# A nanobody against an Aquimarina flavodoxin family protein

The starting design was a 113-residue nanobody (VHH) directed at a flavodoxin family protein from Aquimarina. All structures were computed, and every statement about binding is a prediction from a modelled interface, not a measurement.

Target sequence: MKTVIILGSSNSSGHTKLLTDSIIRKANHPIDVINLNDYQINYFDYEHKNKNDDFLKIINKIVHDYDTFLFATPVYWYAMSGIMKVFFDRLTDIITIKKDLGKKLRGKNMAVATSSTGDHLNELFWLPFSKTAYYLGMDFLGGVHTLQNKKDDEDIEKILKLLNIPNLIESELLK

Starting design: QVQLQESGGGLVQAGGSLRLSCAASGNNFYPGLMGWYRQAPGKEREFVAAIRVNGRTEYADSVKGRFTISRDNAKNTVYLQMNSLKPEDTAVYYCASIRLGYWGQGTQVTVSS

Predicted starting complex, target first:
């Protein structure tokens, strides 16, 4: 199965992109990246005046080409980045004016990797991801928060484990 | 730091029921796929049941129809309802965040004949 990282960082932090690069480097299979900063994604609009921007192009690509979406975002003000939040707000389009694309997310997987310099998050950070996955008929594989001032090799290994299909019976889980 | 805390174990007569709970707490992860494993004395730890965030479940054949796994995502808590208990269900039951490899410390379940 194929995985895409959806990167929502202004590159001003740099650390979320570095985390993404490290995940790709350590993966034992190809992982593609869609950097949201490379696209024109405008705010949600009830009149859908922005329907021809890049949002639906990204959605069309990811629903046809990938099974697993790893959202990579820094923590800004206890939440996902602004550009990631704009992407999430625009998901309203695929449950209203492009319902066929929204239905293609059913059965797909979502995971989250996030980074920050400071304190631990609480359960409220994860809630927009887990609830959105549930609403869209996706499985939320889980999420990992990394700290930018610490070695993150173990966290990267946990992120990679989120992306693998587990064998519930096999010895690796039983160790 | 991650904590998985089991509760609800104890002594029960054969044919009886118990409900195990596992509360997940921690600031640096979301556990995703959760499950229960058990280990009887002198035996290897074995899979019992698992549940995804979306509610889909999987069971070991030995417990199908008798055990039910459920979760309350608002409380980050996973439950194992164990009915029609048999002496061979006697074990330490461990809660796990399966993909991330986190384990609770276990709770003893003892089923007397």
């Amino acid at each position: 199965m194929k995985t895409v990282i959806i990167l929502g960082s202004s590159n001003s932090s740099g650390h979320t992109k570095l985390l993404t690069d490290s995940i790709i480097r350590k993966a034992n299979h190809p992982i593609d990246v869609i950097n949201l900063n490379d696209y024109q994604i405008n705010y949600f609009d009830y009149e859908h005046k922005n329907k021809n921007d890049d949002f639906l192009k990204i959605i069309n690509k990811i629903v046809h080409d990938y099974d697993t979406f790893l959202f990579a975002t820094p923590v800004y003000w206890y939440a996902m980045s602004g550009i990631m939040k704009v992407f999430f707000d625009r998901l309203t389009d695929i449950i209203t004016i492009k319902k066929d694309l929204g239905k293609k997310l059913r059965g797909k997987n979502m995971a989250v990797a996030t980074s920050s310099t400071g304190d631990h998050l609480n359960e409220l950070f994860w809630l927009p991801f887990s609830k959105t996955a549930y609403y869209l008929g996706m499985d939320f594989l889980g999420g990992v928060h990394t700290l930018q001032n610490k070695k993150d090799d173990e966290d990267i290994e946990k992120i990679l484990k989120l992306l693998n299909i587990p064998n519930l019976i096999e010895s690796e889980l039983l160790k | 730091q991650v904590q998985l805390q089991e509760s609800g174990g104890g002594l029960v007569q054969a044919g009886g029921s118990l409900r195990l709970s596992c509360a997940a707490s921690g600031n640096n992860f979301y556990p995703g796929l959760m499950g229960w494993y058990r280990q009887a004395p002198g035996k290897e730890r074995e899979f019992v049941a698992a549940i995804r965030v979306n509610g889909r479940t999987e069971y070991a054949d030995s417990v199908k129809g008798r055990f039910t796994i459920s979760r309350d995502n608002a409380k980050n808590t996973v439950y194992l309802q164990m009915n029609s208990l048999k002496p061979e269900d006697t074990a330490v039951y461990y809660c796990a965040s399966i993909r991330l490899g986190y384990w609770g410390q276990g709770t003893q379940v003892t089923v007397s004949s």

Residues are numbered sequentially along each chain, not by an antibody scheme. The binder's CDR1 loop lay along a target strand, where N28 and Y30 made backbone hydrogen bonds with target H145 and G143, respectively. In CDR2, R52 formed a salt bridge with target D139, and V53 rested on target F140. CDR3 covered target K158 and several leucines, while the framework met target L168 and L174.

Each design was made from the template, meaning the best design so far, and compared with it. Substitutions always refer to the binder.

## 1. N28D

N28D is worth a look because it greatly impaired predicted binding. Aspartate kept this CDR1 position's backbone hydrogen bond with target H145, yet binder Y37, F47 and A50 all lost their hold on target L168. The local contacts did not explain why adding a charge had such distant effects.

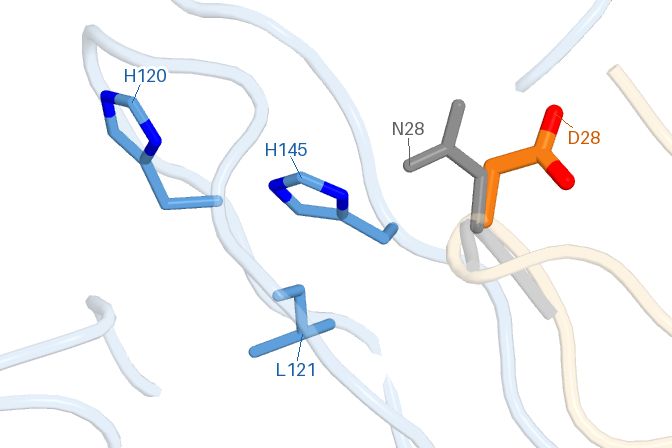
N28D, with the old side chain in gray, the new one in orange, and target H120, L121 and H145 in blue. Only one of the repeated predictions is pictured each time, with dashes for its possible hydrogen bonds; the text follows the consensus of the predictions, so the two can differ.

## 2. I98T

The I98T variant lost much of its predicted affinity. In CDR3, I98 had nestled against target L168 and L173, whereas the variant could not be placed reliably. Threonine is smaller and more polar, and probably suited those leucines poorly.

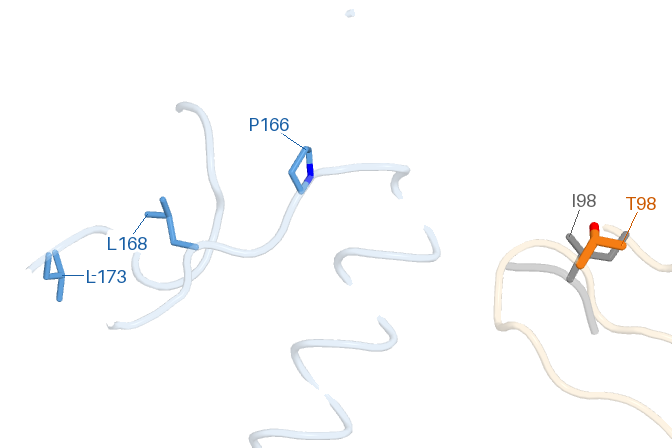
I98T beside target P166, L168 and L173.

## 3. F29W

Of the template and the F29W variant, the better predicted binder was the template. F29 had only grazed target W126, G143 and V144, and tryptophan grazed just the first two. The binder shifted and gave up contacts with target L168, suggesting that the larger ring disturbed the fit without adding useful packing.

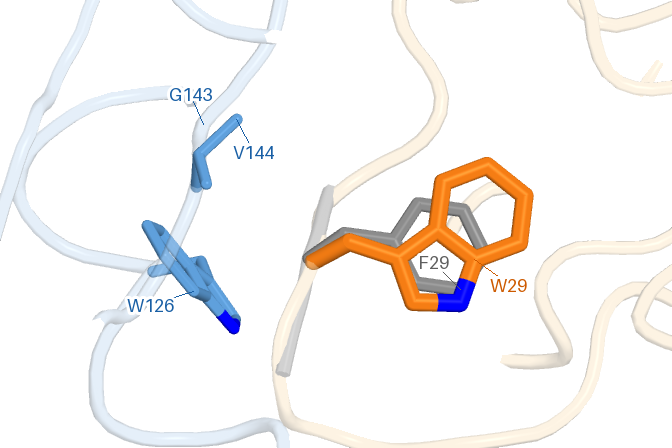
F29W near target W126, G143 and V144.

## 4. L100F+Y102K

The L100F+Y102K substitutions sharply reduced modelled affinity. F100 kept the packing against target K158 and L162 and reached V144, but lost the backbone hydrogen bond to K158. K102 gave up the tyrosine's contact with that same lysine, perhaps through charge repulsion. Either substitution could have been responsible.

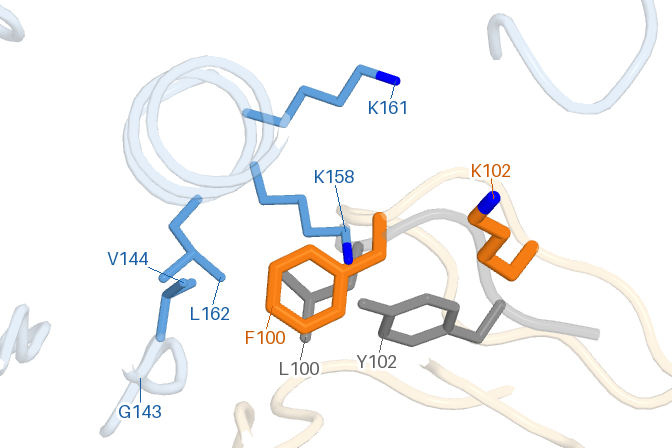
L100F+Y102K with target V144, K158, K161 and L162.

## 5. L33Y

Introducing L33Y greatly decreased predicted affinity. L33, in CDR1, had lightly brushed target L141, P166 and L168. Tyrosine packed against the latter two, but binder A50 lost contact with target L168. The ring may have crowded its neighbors, so closer contact at one position need not help the whole interface.

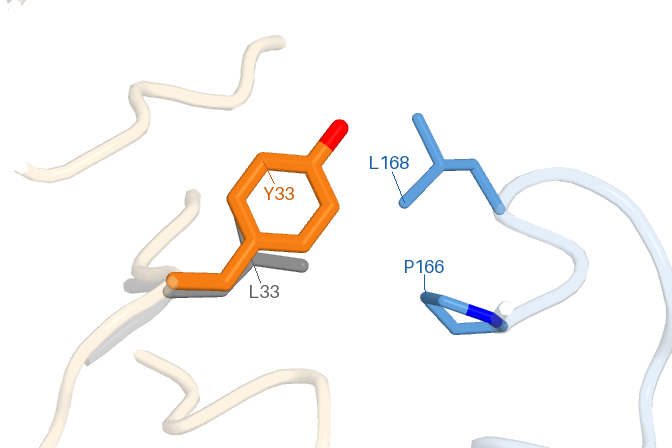
L33Y beside target P166 and L168.

## 6. I98F

I98F deserves attention because it severely impaired computed binding. No dependable binding arrangement emerged to replace the isoleucine's packing on target L168 and L173. Since polar threonine and hydrophobic phenylalanine both fared badly, shape probably mattered here as well as hydrophobicity.

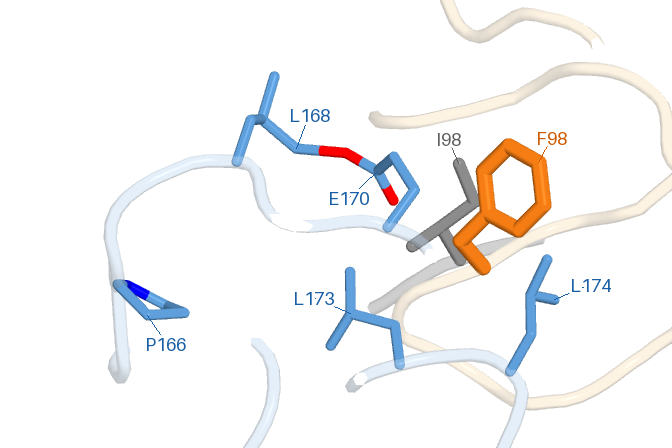
I98F with target P166, L168, L173 and L174.

## 7. N28D+Y30I

The N28D+Y30I variant lost a great deal of predicted affinity, and its position on the target was uncertain. Y30I removed a ring that had lain against target W126, F140 and G142. However, N28D had already been damaging alone, so the cost of losing that ring could not be separated out.

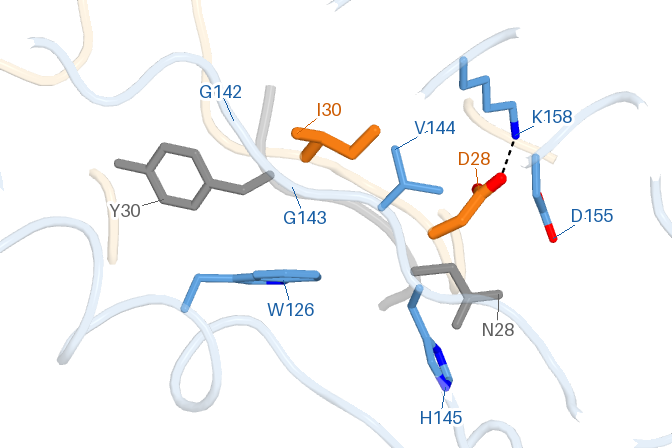
N28D+Y30I near target W126, G142, G143 and H145.

## 8. N54T

Between the template and the N54T variant, the prediction favored the template. Both side chains at this CDR2 position only skimmed target Y134, M138 and D139, and binder W103 even gained contact with target L174. The contacts did not account for the loss.

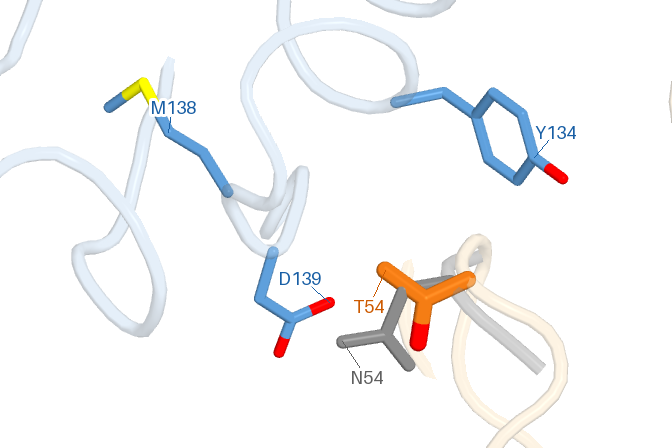
N54T beside target Y134, M138 and D139.

## 9. G32N

The G32N substitution strongly reduced expected affinity. G32 had sat just within reach of target F140, L141 and G142, and the variant gave no trustworthy complex. Glycine has no side chain and permits unusual backbone angles, and CDR1 may have needed either property here.

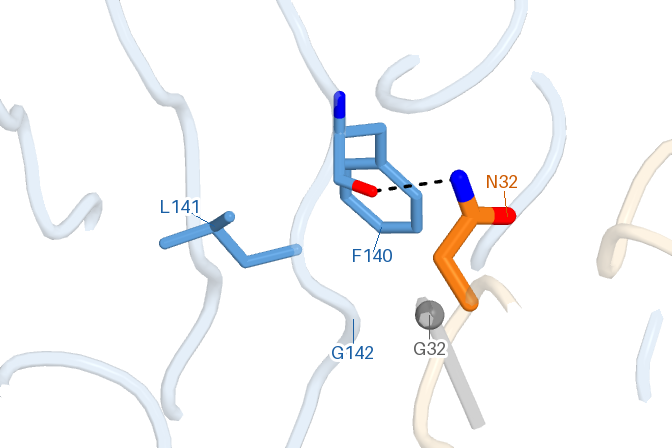
G32N with target F140, L141 and G142.

## 10. L100T

Introducing L100T caused a large drop in predicted affinity. L100 had leaned on target K158 and L162, while the variant's placement was unresolved. Leucine can pack against a lysine's hydrocarbon stem as well as another leucine, and threonine was probably too short and polar for that.

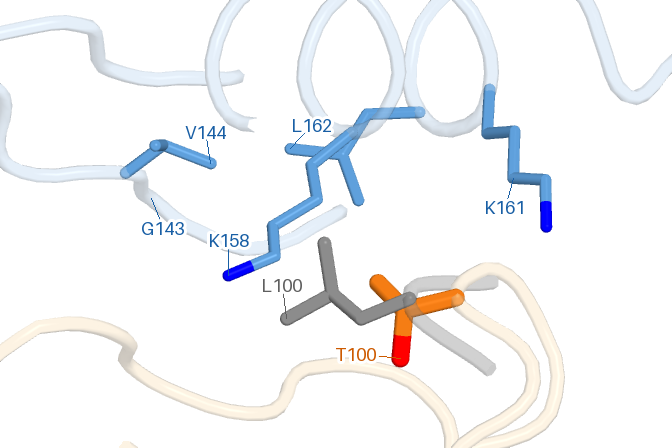
L100T near target V144, K158, K161 and L162.

## 11. L33V+V53F

L33V+V53F is worth examining because it badly impaired modelled binding. One substitution shortened a side chain near target P166 and L168, and the other enlarged the one on target F140. With no reliable structure for the pair, this design could not show which was at fault.

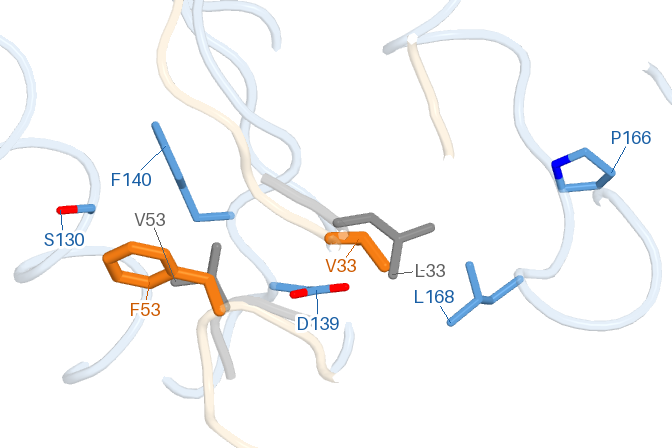
L33V+V53F with target D139, F140, P166 and L168.

## 12. Y102L

The Y102L variant lost predicted affinity, so the starting design remained the template. Leucine scarcely reached target K158, against which tyrosine had packed, and binder Y37 and F47 moved from target L168 toward the chain's end. The ring may have helped hold CDR3 in place.

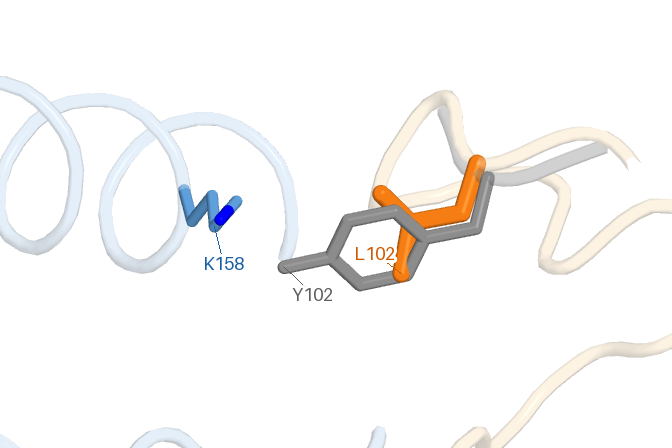
Y102L beside target K158.

## 13. F29D+R99I

Of the template and the F29D+R99I variant, the better predicted binder was the variant, which became the new template. Where phenylalanine had made only glancing contacts, D29 formed a salt bridge with target K158 and a hydrogen bond to the backbone of target H145. R99 had packed against target L141, L162 and P166 and bonded to the target backbone. I99 instead lay against target K161, L162, I165 and L173.

The binder also shifted, bringing its N27 onto target E123 and taking its Y37 and F47 off target L168. A carboxylate beside a lysine and an aliphatic group among leucines both made chemical sense, but neither was tested alone, so the credit belongs to the pair.

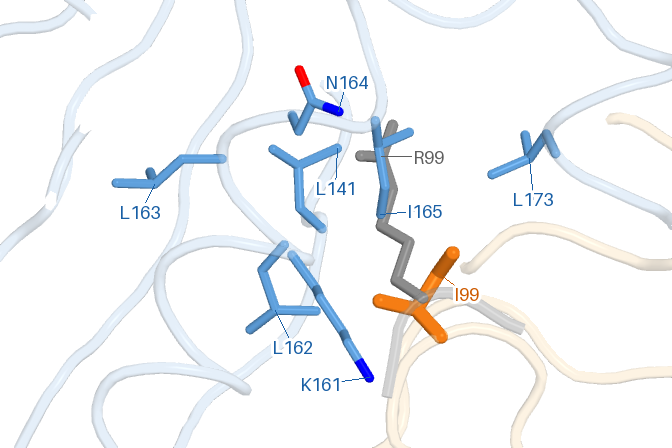
R99I with target K161, L162, I165 and L173.

## 14. N28D+V53F

The N28D+V53F substitutions were roughly neutral for predicted affinity and were not carried forward. N28 had only loose contacts in the new template, and D28 restored the backbone hydrogen bond with target H145. F53 extended the packing from target F140 to S130 and Y134, while binder L33 lost target L173. Gains and losses may have cancelled.

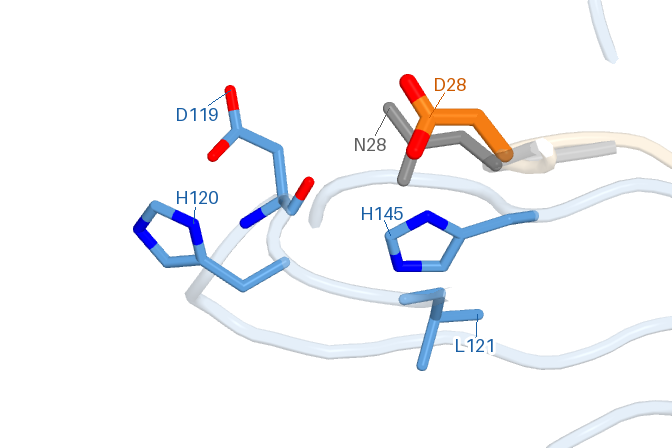
N28D near target D119, H120, L121 and H145.

## 15. N27M

Introducing N27M increased predicted affinity, and this design became the template. Like asparagine, methionine packed against target N122 and E123 and made a backbone hydrogen bond to target W126. The visible gain was next door, where binder N28 formed a hydrogen bond with target D119. A subtle adjustment of CDR1 may therefore have been responsible.

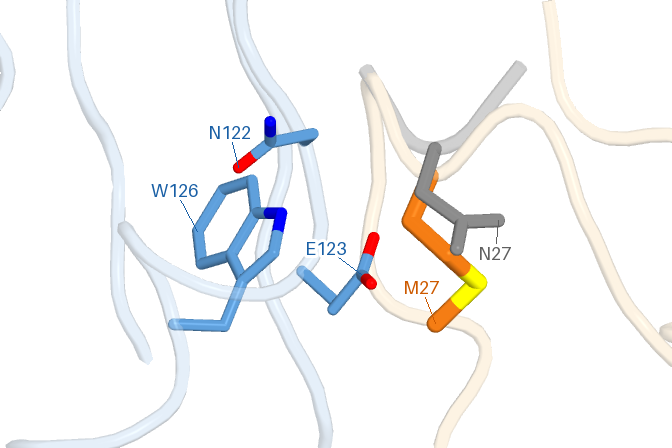
N27M beside target N122, E123 and W126.

## 16. V53F

V53F merits a look because it improved predicted binding, and it joined the template. Valine had packed only against target F140, whereas phenylalanine also covered target S130, Y134 and D139. Binder G32 gained a backbone hydrogen bond with target L141, and binder R52 bonded to target N109, although M27 lost its packing on target N122.

The ring probably filled a partly aromatic patch that valine could not span. Its earlier appearances involved a second substitution and a different template, either of which could have hidden the benefit.

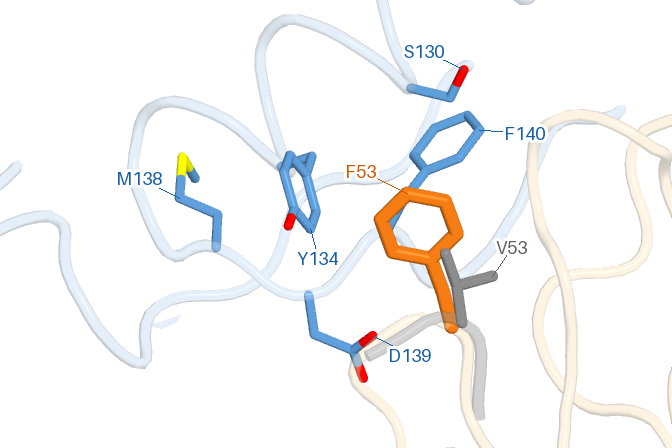
V53F with target S130, Y134, D139 and F140.

## 17. F53R+L100E

The F53R+L100E variant lost much of its computed affinity, and the template stayed unchanged. R53 made only slight contact with target F140 and L141. E100 still lay against target K158, but formed no salt bridge and lost target L162. Binder M27 and G32 also lost backbone hydrogen bonds. Trading hydrophobic packing for charges was the likely problem, though each substitution's share was unknown.

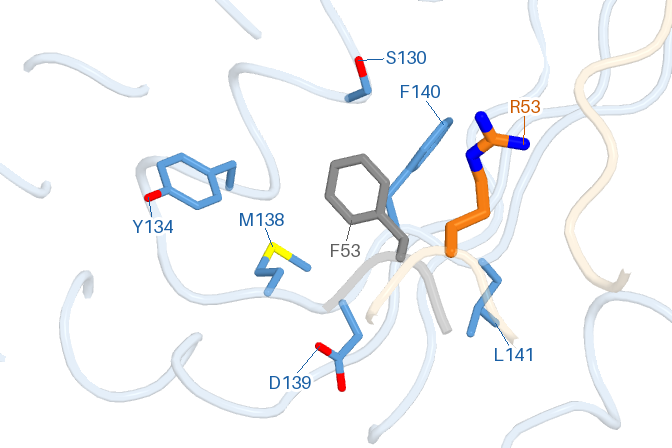
F53R near target S130, Y134, F140 and L141.

## What this target wants from a binder

The best design was design 16, carrying N27M+F29D+V53F+R99I. It was predicted to bind far better than the starting design, and its interface was modelled with confidence.

Final design: QVQLQESGGGLVQAGGSLRLSCAASGMNDYPGLMGWYRQAPGKEREFVAAIRFNGRTEYADSVKGRFTISRDNAKNTVYLQMNSLKPEDTAVYYCASIILGYWGQGTQVTVSS

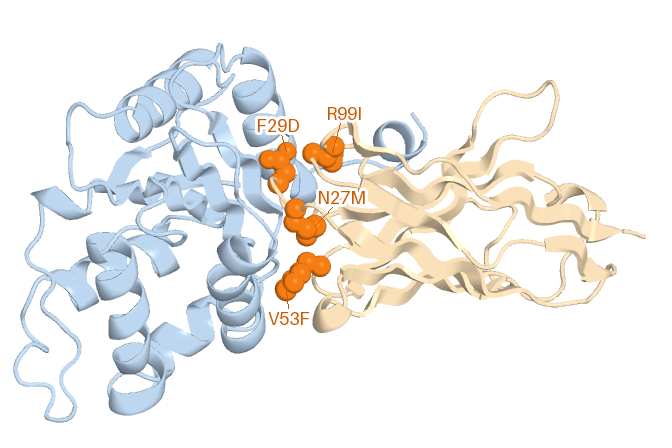
The final complex, with the target in pale blue, the binder in pale orange, and side chains that differ from the start as orange spheres.

The predictions favor a CDR1 whose backbone pairs with the target, through binder Y30 to target G143 and binder G32 to target L141. They favor methionine at binder position 27 and an aromatic ring at 53 against target Y134 and F140, beside the salt bridge from binder R52 to target D139. As a pair, they favor aspartate at 29 facing target K158 and isoleucine at 99 against target L162 and I165.

They also favor keeping binder L100 on target K158 and L162. On the starting template, they disfavored a charge at 28, larger side chains at 29, 32 or 33, threonine at 54 or 100, leucine at 102, and both replacements of I98. Those warnings may depend on how the binder sits. In the final arrangement, the predictions argue against replacing the hydrophobic side chains at 53 and 100 together with charged ones.